Side-chain recognition between a minibinder and a Prasinovirus protein

The starting design is a helical minibinder of 65 residues, modelled against a cytidyltransferase-like domain-containing protein from Prasinovirus. Every structure and binding outcome described here is computed, not measured.

Target sequence: MKSVVFTYGRFNPPHKGHRLMIEQVIETARRANKTPIVVVSHSVGNAKNPLPVENKMRILRRWFPNVTIVASSKDKSIAKIAQNFNKNSIMVVGQNRENSFKFLPFKKVAVPRTLNAPSATMARAAAKAGNTRAFKNMTGYNLTPNLKNKIIKANGKK

Starting design: NDDDKDYGDLTNDQKDRLVKVLSKHMSDSEADDITQIFDDGAYKAVAKKLSKSLRKKARKILKSN

Computed backbone of the complex, before any changes:
């Protein structure tokens, strides 16, 4: 079993706040001499999960080409993926989210939330409004027609 | 045994109802995270941490189509 530092989330869409969180995973792993891992939820089809996992993974892998990034699946949830992690592994979580992950037996390290940090809700709202400048400011990449259409479609279906 | 089964790939209605039920017993952000974890297929891992009453309510929603 591997000793890892990991995080888990929707990343839907990936944004600069997620980028900072993954940078913290990497730094914590380096300091602890452990392997950094990012676990991405495969959930799709509702307002909070407009993008399928392939879009999210492509963006994250472009940002972090040397980090192990894995997706959950129907048969391999975060609980099952985490069974392969050594008990001395560390989970990086957003500030005030530690209770959500108490079911996982690892030490939790919280990433502080800064003022004006983007959220996935804000990035999705910018996309719905067609505000490409705000979207790029929050995410660091362009709002393509493909991404915009997926975000609008999932929010229209509710 | 229903607590030994993982659900997942929930409908939007199931997710909305789960968040509503869970939010009566925890913060909105925790309810949202737990609902996402259920949608991802990790019900069994979390169910043991919920009260018996709350598990029953959650299972009723998870079994609905």
């Amino acid at each position: 079993m591997k000793s890892v530092v990991f995080t888990y989330g929707r990343f839907n869409p990936p944004h600069k706040g997620h980028r900072l969180m993954i940078e913290q995973v990497i730094e914590t792993a380096r300091r602890a001499n452990k392997t950094p891992i990012v676990v991405v939820s495969h959930s799709v089809g509702n307002a909070k999960n407009p993008l399928p996992v392939e879009n999210k993974m492509r963006i994250l892998r472009r940002w972090f080409p040397n980090v192990t990034i894995v997706a959950s699946s129907k048969d391999k949830s975060i609980a099952k993926i985490a069974q392969n992690f050594n008990k001395n592994s560390i989970m990086v979580v957003g500030q005030n989210r530690e209770n959500s992950f108490k079911f996982l037996p690892f030490k939790k390290v919280a990433v502080p939330r800064t003022l004006n940090a983007p959220s996935a809700t804000m990035a999705r709202a910018a996309a719905k409004a067609g505000n490409t400048r705000a979207f790029k400011n929050m995410t660091g990449y362009n709002l393509t027609p493909n991404l915009k259409n997926k975000i609008i479609k999932a929010n229209g279906k509710k | 045994n229903d607590d030994d089964k993982d659900y997942g790939d929930l409908t939007n209605d199931q997710k909305d109802r789960l968040v509503k039920v869970l939010s009566k017993h925890m913060s909105d952000s925790e309810a949202d995270d737990i609902t996402q974890i259920f949608d991802d297929g990790a019900y069994k891992a979390v169910a043991k941490k919920l009260s018996k009453s709350l598990r029953k309510k959650a299972r009723k929603i998870l079994k609905s189509n």

The binder's second helix lies across a largely polar surface. Its D32 forms salt bridges with target R10 and K48, and its D33 with target R97, while its Q36, D39 and D40 make hydrogen bonds in and around the target loop containing S43. Binder I37 rests against target F101 and F103, and A45, V46 and K49 of the binder's third helix also meet F103. The first helix reaches target N46 and K158. Each step is compared with the baseline, the best design up to that point.

Step 1. A42->F changes a residue in the binder's third helix that only grazes target S77, I78 and A79. The variant is predicted to bind far worse, and the starting design remains the baseline. No reliable pose emerges, so the new contacts are unknown. A plausible reading is that the space holds a methyl group but cannot take a phenyl ring.

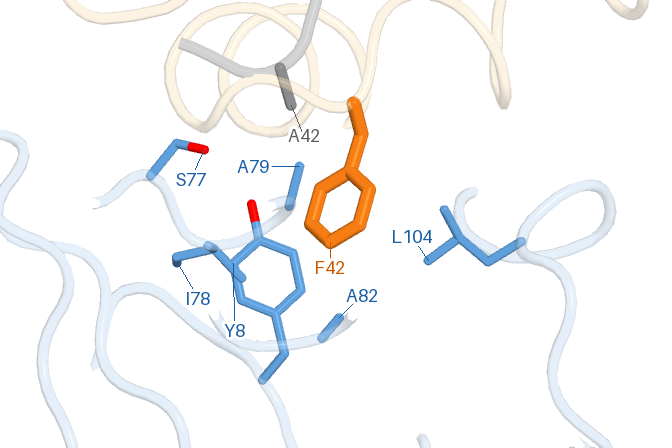
A42->F near target Y8, S77, I78 and A79, with the old side chain in gray, the new one in orange and target residues in blue. In every panel, a dashed line is a polar contact in that particular model; a bond that most other predictions lack is treated as absent in the text.

Step 2. G41->Q adds a side chain to a binder loop where the glycine lightly brushes target S77. The result is a much poorer predicted binder, and glycine stays. The variant cannot be placed on the target with confidence. Glutamine may crowd the interface, or the loop may need backbone angles that glycine adopts more easily.

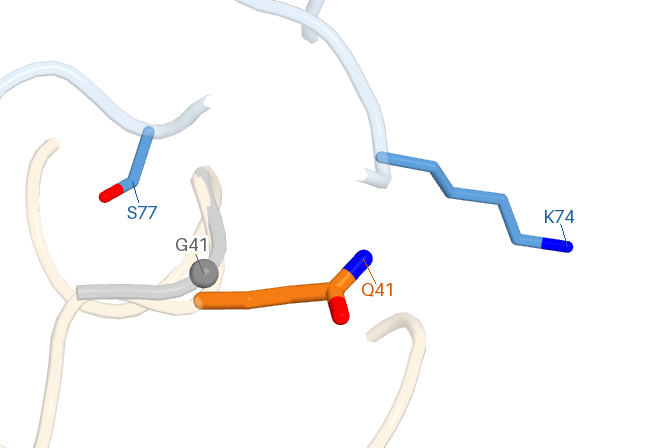
G41->Q beside target K74 and S77.

Step 3. K15->R and D40->P are made together. Binder K15, in the first helix, lies against target N46, while D40, in the second, hydrogen-bonds to target Y8, S41, H42, S43 and S72. The pair is far inferior by the score and is dropped. The complex has no dependable arrangement. Proline cannot reproduce the carboxylate's bonds and may distort the helix, but this step does not separate the effects of the mutations.

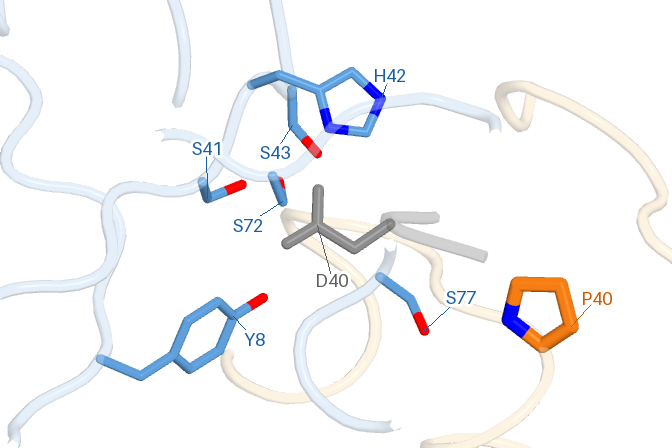
D40->P, with the variant laid onto the earlier design's pose, among target Y8, S41, H42, S43 and S72.

Step 4. D40->S alters the same aspartate alone, amid its bonds to target Y8, S41, H42, S43 and S72. This mutation is expected to hurt greatly, so aspartate is retained. The binder's position is again uncertain. Serine is polar, yet it probably lacks the reach and charge to satisfy a site rich in hydrogen-bond donors.

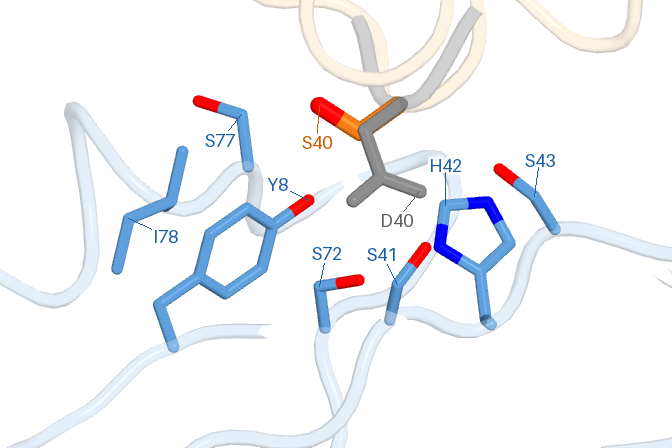
D40->S with target Y8, S41, H42, S43 and S72.

Step 5. D33->V replaces a second-helix residue that lies against target R97 and S100, forming a salt bridge with the arginine and a hydrogen bond with the serine. The variant is predicted to bind worse and is set aside. Valine still touches both and reaches target F101, but makes neither polar bond. Elsewhere, binder L10 and N12 gain contacts while E30, D32 and I37 lose some. Nonpolar packing apparently does not repay the lost charge pairing.

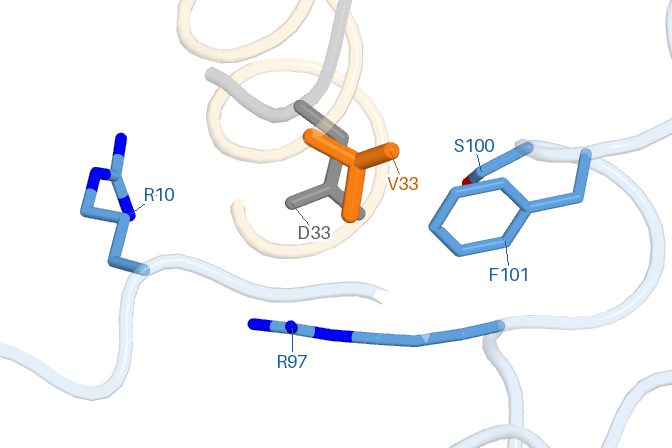
D33->V near target R10, R97, S100 and F101.

Step 6. A45->S and V46->T change neighboring third-helix residues, both resting on target F103. Together they give a poorer predicted binder, and neither is kept. Both new side chains still meet the ring, and binder N12 gains a hydrogen bond to the backbone of target G45. Burying hydroxyl groups against phenylalanine is a likely cost, although the share of each mutation is unknown.

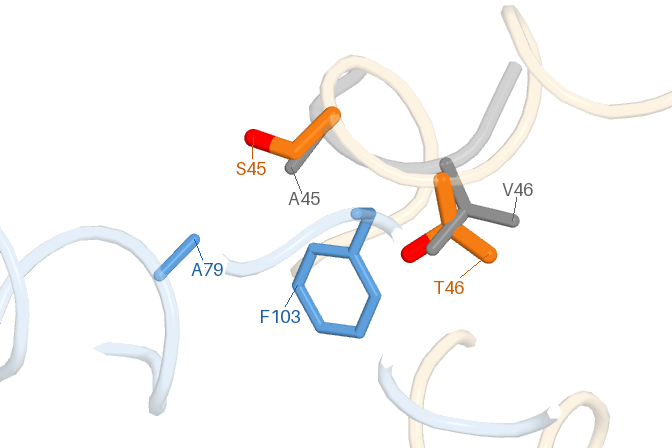
A45->S and V46->T beside target A79 and F103.

Step 7. I34->V shortens a second-helix side chain in marginal contact with target S100. Predicted binding is about the same, and the baseline stands. Valine has no consistent contact with the target, which suggests that the removed carbon contributes little to the interface.

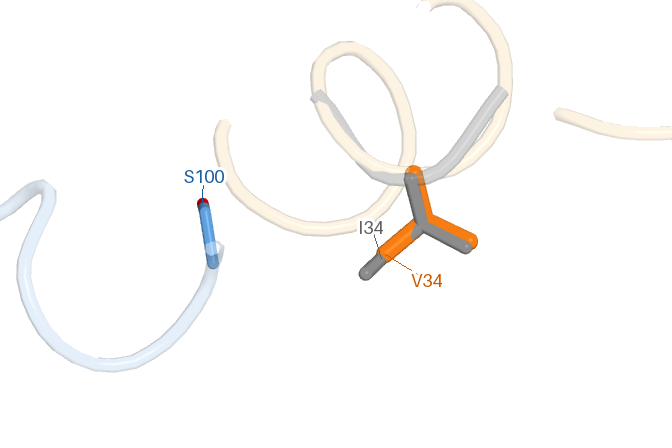
I34->V near target S100.

Step 8. D33->P exchanges the binder aspartate that pairs with target R97 and hydrogen-bonds to target S100. By the score the variant is inferior, and it is not adopted. Proline touches target R97, S100 and F101. Binder D9 gains a salt bridge to target K74, but the losses include the bond from binder Q36 to target R10. Proline can strain a helix, though the similar outcome with valine points to the missing carboxylate as a shared cause.

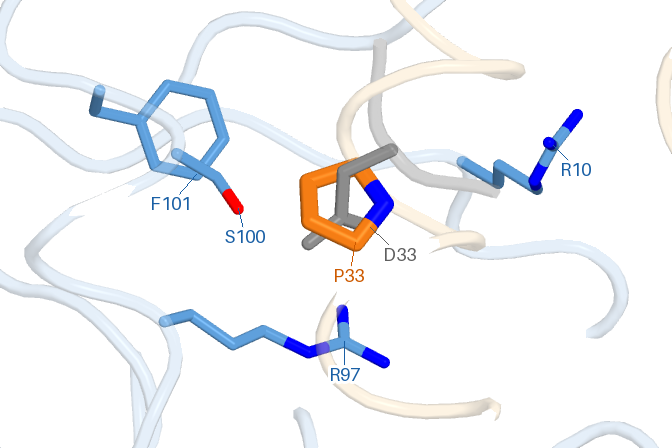
D33->P with target R10, R97, S100 and F101.

Step 9. V46->D puts a charge at a third-helix position where valine lies against target F103. The design is predicted to bind much worse, and valine remains. Aspartate still meets the ring, while binder D32 loses its salt bridge to target R10 and binder D40 its bond to target H42. Stripping water from a carboxylate beside a nonpolar ring is probably costly, consistent with the smaller setback for the neutral polar pair in step 6.

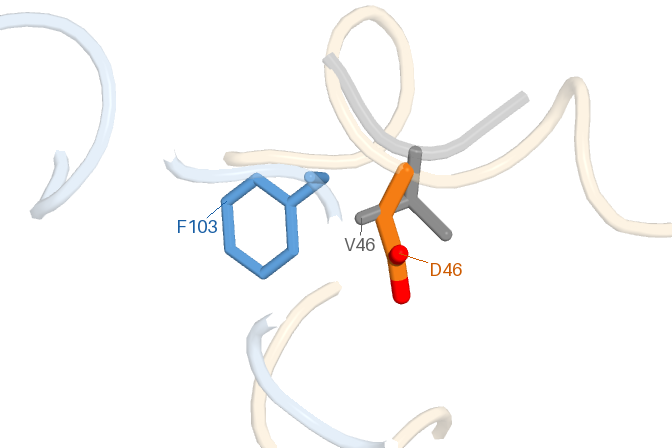
V46->D against target F103.

Step 10. I37->N changes the second-helix residue that contacts target F101 and F103. The mutation is expected to hurt and is not carried forward. Asparagine keeps F103 but loses F101, and binder D40 no longer bonds to target S72. A small polar amide seems a poor substitute for hydrocarbon on this aromatic patch.

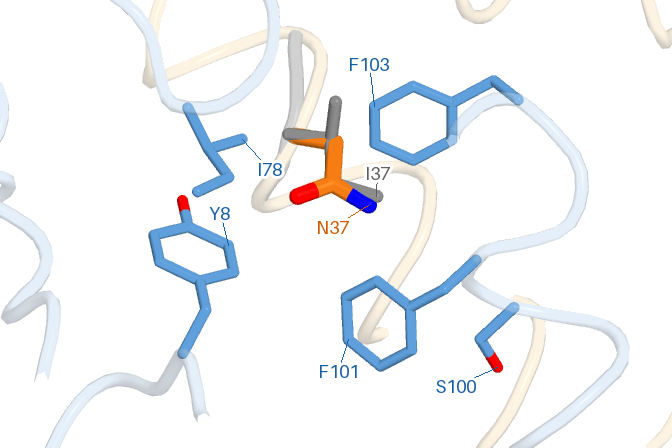
I37->N among target Y8, I78, F101 and F103.

Step 11. E30->V and K49->M are introduced together. Binder E30, in the second helix, touches target N99, and K49, in the third, touches target F103. The variant is predicted to bind better and becomes the baseline. Valine contacts target N99 and S100, and methionine target K102 and F103. Binder N12 gains bonds to the target backbone, although binder D39 loses its bond to target S43 and binder K15 approaches the like-charged target R10. Broader packing, or removal of a positive charge near target K102, could explain the gain, but neither mutation can be credited alone.

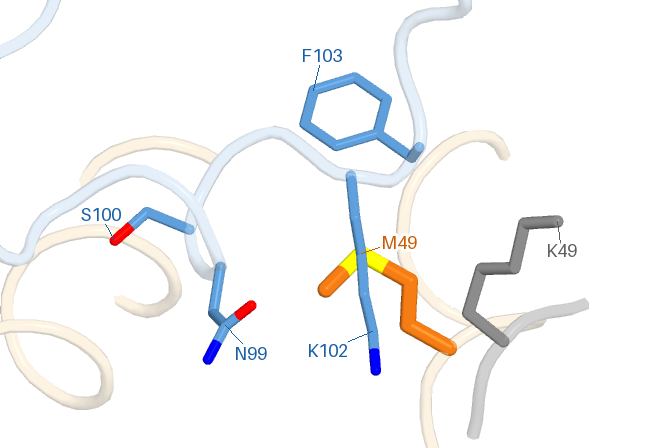
K49->M with target N99, S100, K102 and F103.

Step 12. S29->E changes a second-helix serine that lies against target R97. The variant is about level by the score, so serine stays. Glutamate touches the same arginine without forming a salt bridge in the model. Placing opposite charges near each other does not ensure that they pair.

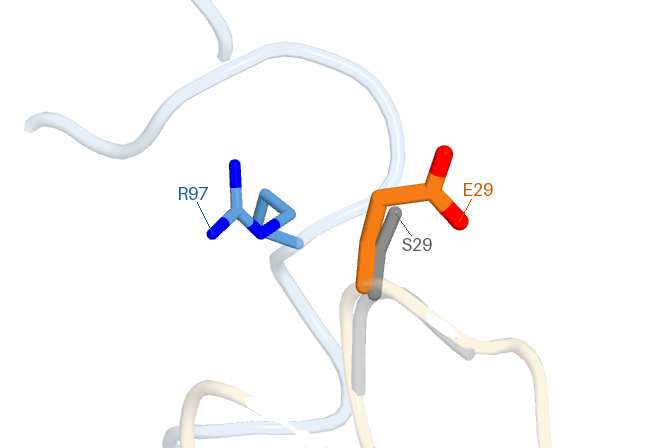
S29->E beside target R97.

Step 13. D40->L replaces the binder aspartate that bonds to target Y8, S41, H42, S43 and S72, including the backbone of H42 and S43. This is a far poorer predicted binder, and the baseline is unchanged. No trustworthy placement is found. Leucine branches much as aspartate does but its side chain accepts no hydrogen bonds, so shape alone appears insufficient.

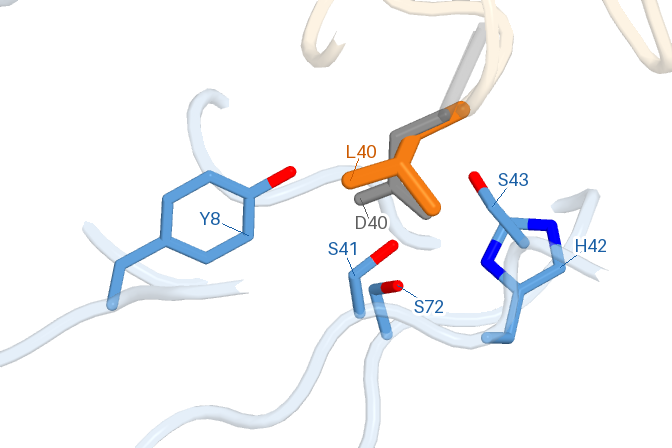
D40->L, with the variant laid onto the earlier design's pose, near target Y8, S41, H42, S43 and S72.

Step 14. T11->W enlarges a binder loop residue that just reaches target K158. Predicted binding hardly changes, and threonine is retained. Tryptophan rests against that lysine, while binder N12 loses its bond to the backbone of target K157. The changes may offset each other, or contacts at the end of the target chain may count for little.

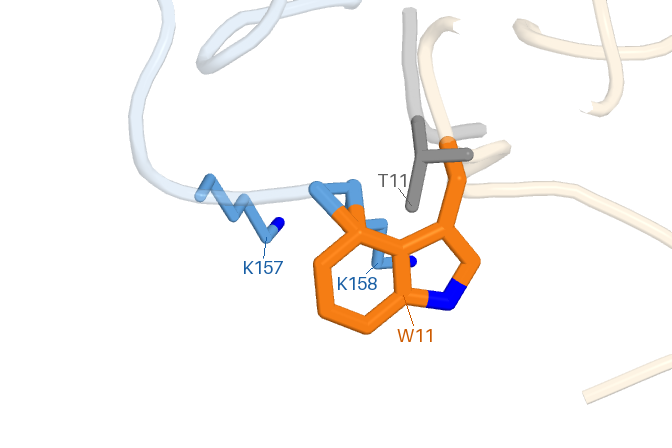
T11->W near target K157 and K158.

Step 15. D39->Q alters a second-helix aspartate that, in this baseline, hydrogen-bonds to target N46 and N49. The variant is predicted to bind worse and is discarded. Glutamine keeps the bond to N46 and touches target S43, but loses N49. Neighboring binder D40 now touches target H42 without hydrogen-bonding to it. The longer, neutral side chain probably unsettles the surrounding polar network.

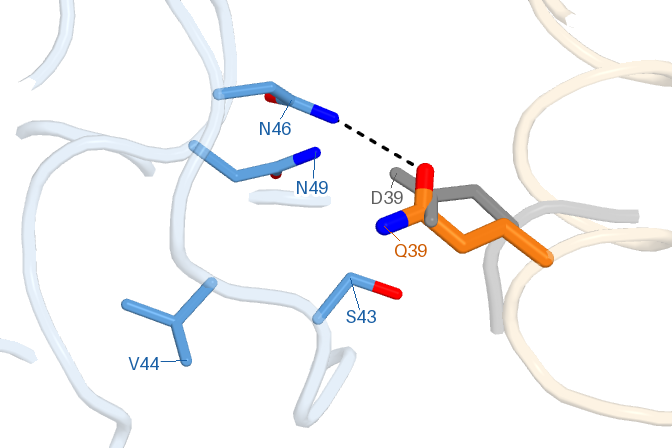
D39->Q with target S43, V44, N46 and N49.

Step 16. I37->L moves the branch point of the binder side chain lying against target F101 and F103. The mutation is expected to help, and it joins the baseline. Leucine keeps both phenylalanines and also reaches target Y8, while binder N12 gains contact with target K158. Since the isomers match in size and are similarly nonpolar, a closer fit among the aromatic rings is the likely reason.

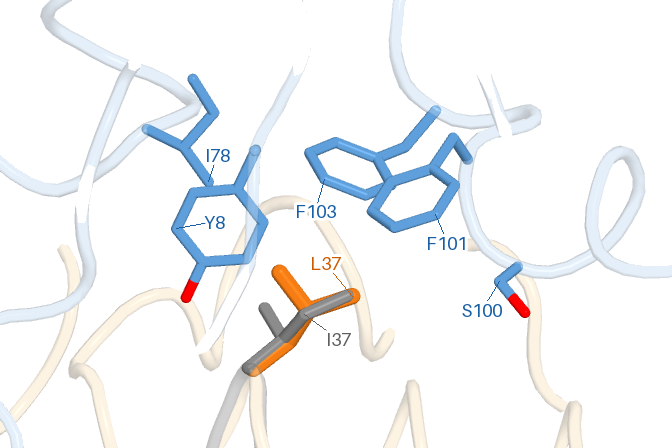
I37->L among target Y8, I78, F101 and F103.

Step 17. M49->H changes the third-helix methionine that contacts target K102 and F103. The variant is superior by the score and becomes the baseline. Histidine touches only F103, while target S43 gains hydrogen bonds with the backbone of binder D39 and with binder D40. An imidazole ring may suit the phenylalanine better than a flexible chain does, but the contacts do not clearly explain the gain.

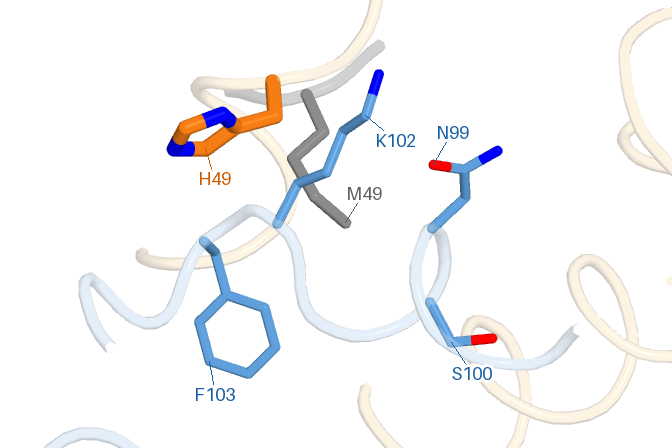
M49->H with target N99, S100, K102 and F103.

Step 18. Q36->H replaces a second-helix glutamine that hydrogen-bonds to target R10, S41, S43 and N49. The result is a comparable predicted binder, and glutamine stays. Histidine bonds to target Y8 and S41 and lies against Y8 and R10. Its new interactions with the tyrosine may compensate for the bonds it gives up.

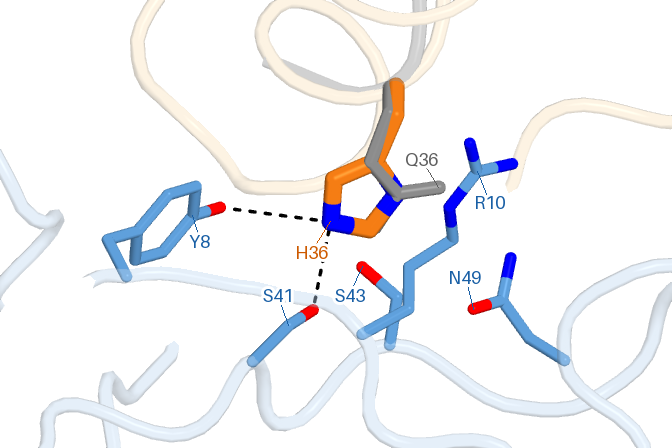
Q36->H near target Y8, R10, S41, S43 and N49.

Step 19. D40->L is made in the baseline that now carries L37 and H49, where the aspartate still bonds to target Y8, S41, H42, S43 and S72. The variant is predicted to bind far worse and is rejected. This time a pose is available, in which leucine touches target H42 and S43 without the aspartate's hydrogen bonds. Binder L10 and N12 also lose contacts around target N46 and A47, suggesting that the carboxylate helps seat the binder along the whole loop.

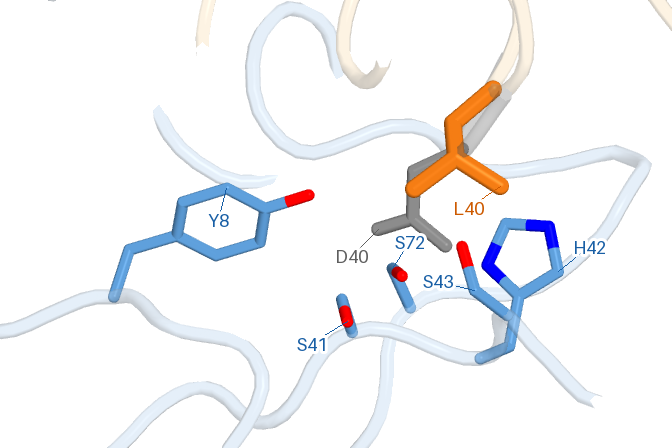
D40->L among target Y8, S41, H42, S43 and S72.

The best design overall is the baseline from step 17, which differs from the start by E30->V, I37->L and K49->H. It is predicted to bind far better than the starting design, and its interface is modelled with confidence.

Final design: NDDDKDYGDLTNDQKDRLVKVLSKHMSDSVADDITQLFDDGAYKAVAKHLSKSLRKKARKILKSN

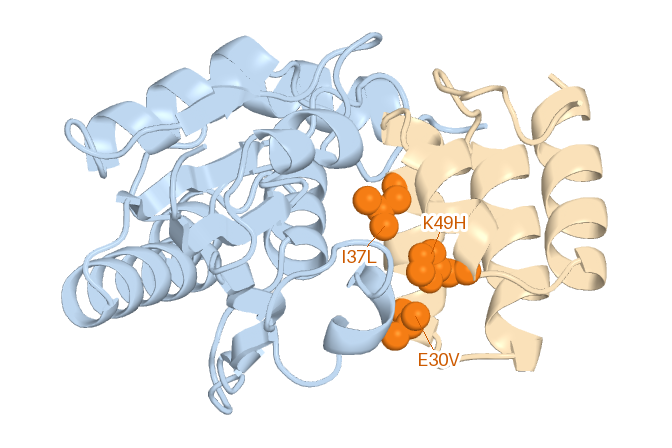
The whole final complex, with the target in pale blue, the binder in pale orange and the side chains that differ from the start as orange spheres.

The predictions favor a binder that serves a polar site and an adjoining aromatic patch. At the polar site, they favor aspartate at binder position 40, bonded to target Y8, S41, H42, S43 and S72. Aspartate is also preferred at binder position 33, facing target R97 and S100, and at 39, beside target N46. Position 36 accepts glutamine or histidine, both able to form hydrogen bonds. Binder D32 pairs with target R10 and K48, though no step tests it.

On the patch formed by target Y8, F101 and F103, the predictions favor leucine at binder position 37, with nonpolar alanine and valine at 45 and 46. Histidine is preferred to methionine at 49, while valine at 30 is supported only as part of a pair. The substitutions tried at binder positions 11, 29 and 34 make little difference. The changes to avoid, as modelled, are removal of the carboxylates at binder positions 33, 39 and above all 40, polar or charged groups in place of the hydrocarbon at 37, 45 and 46, and large side chains in place of binder G41 and A42.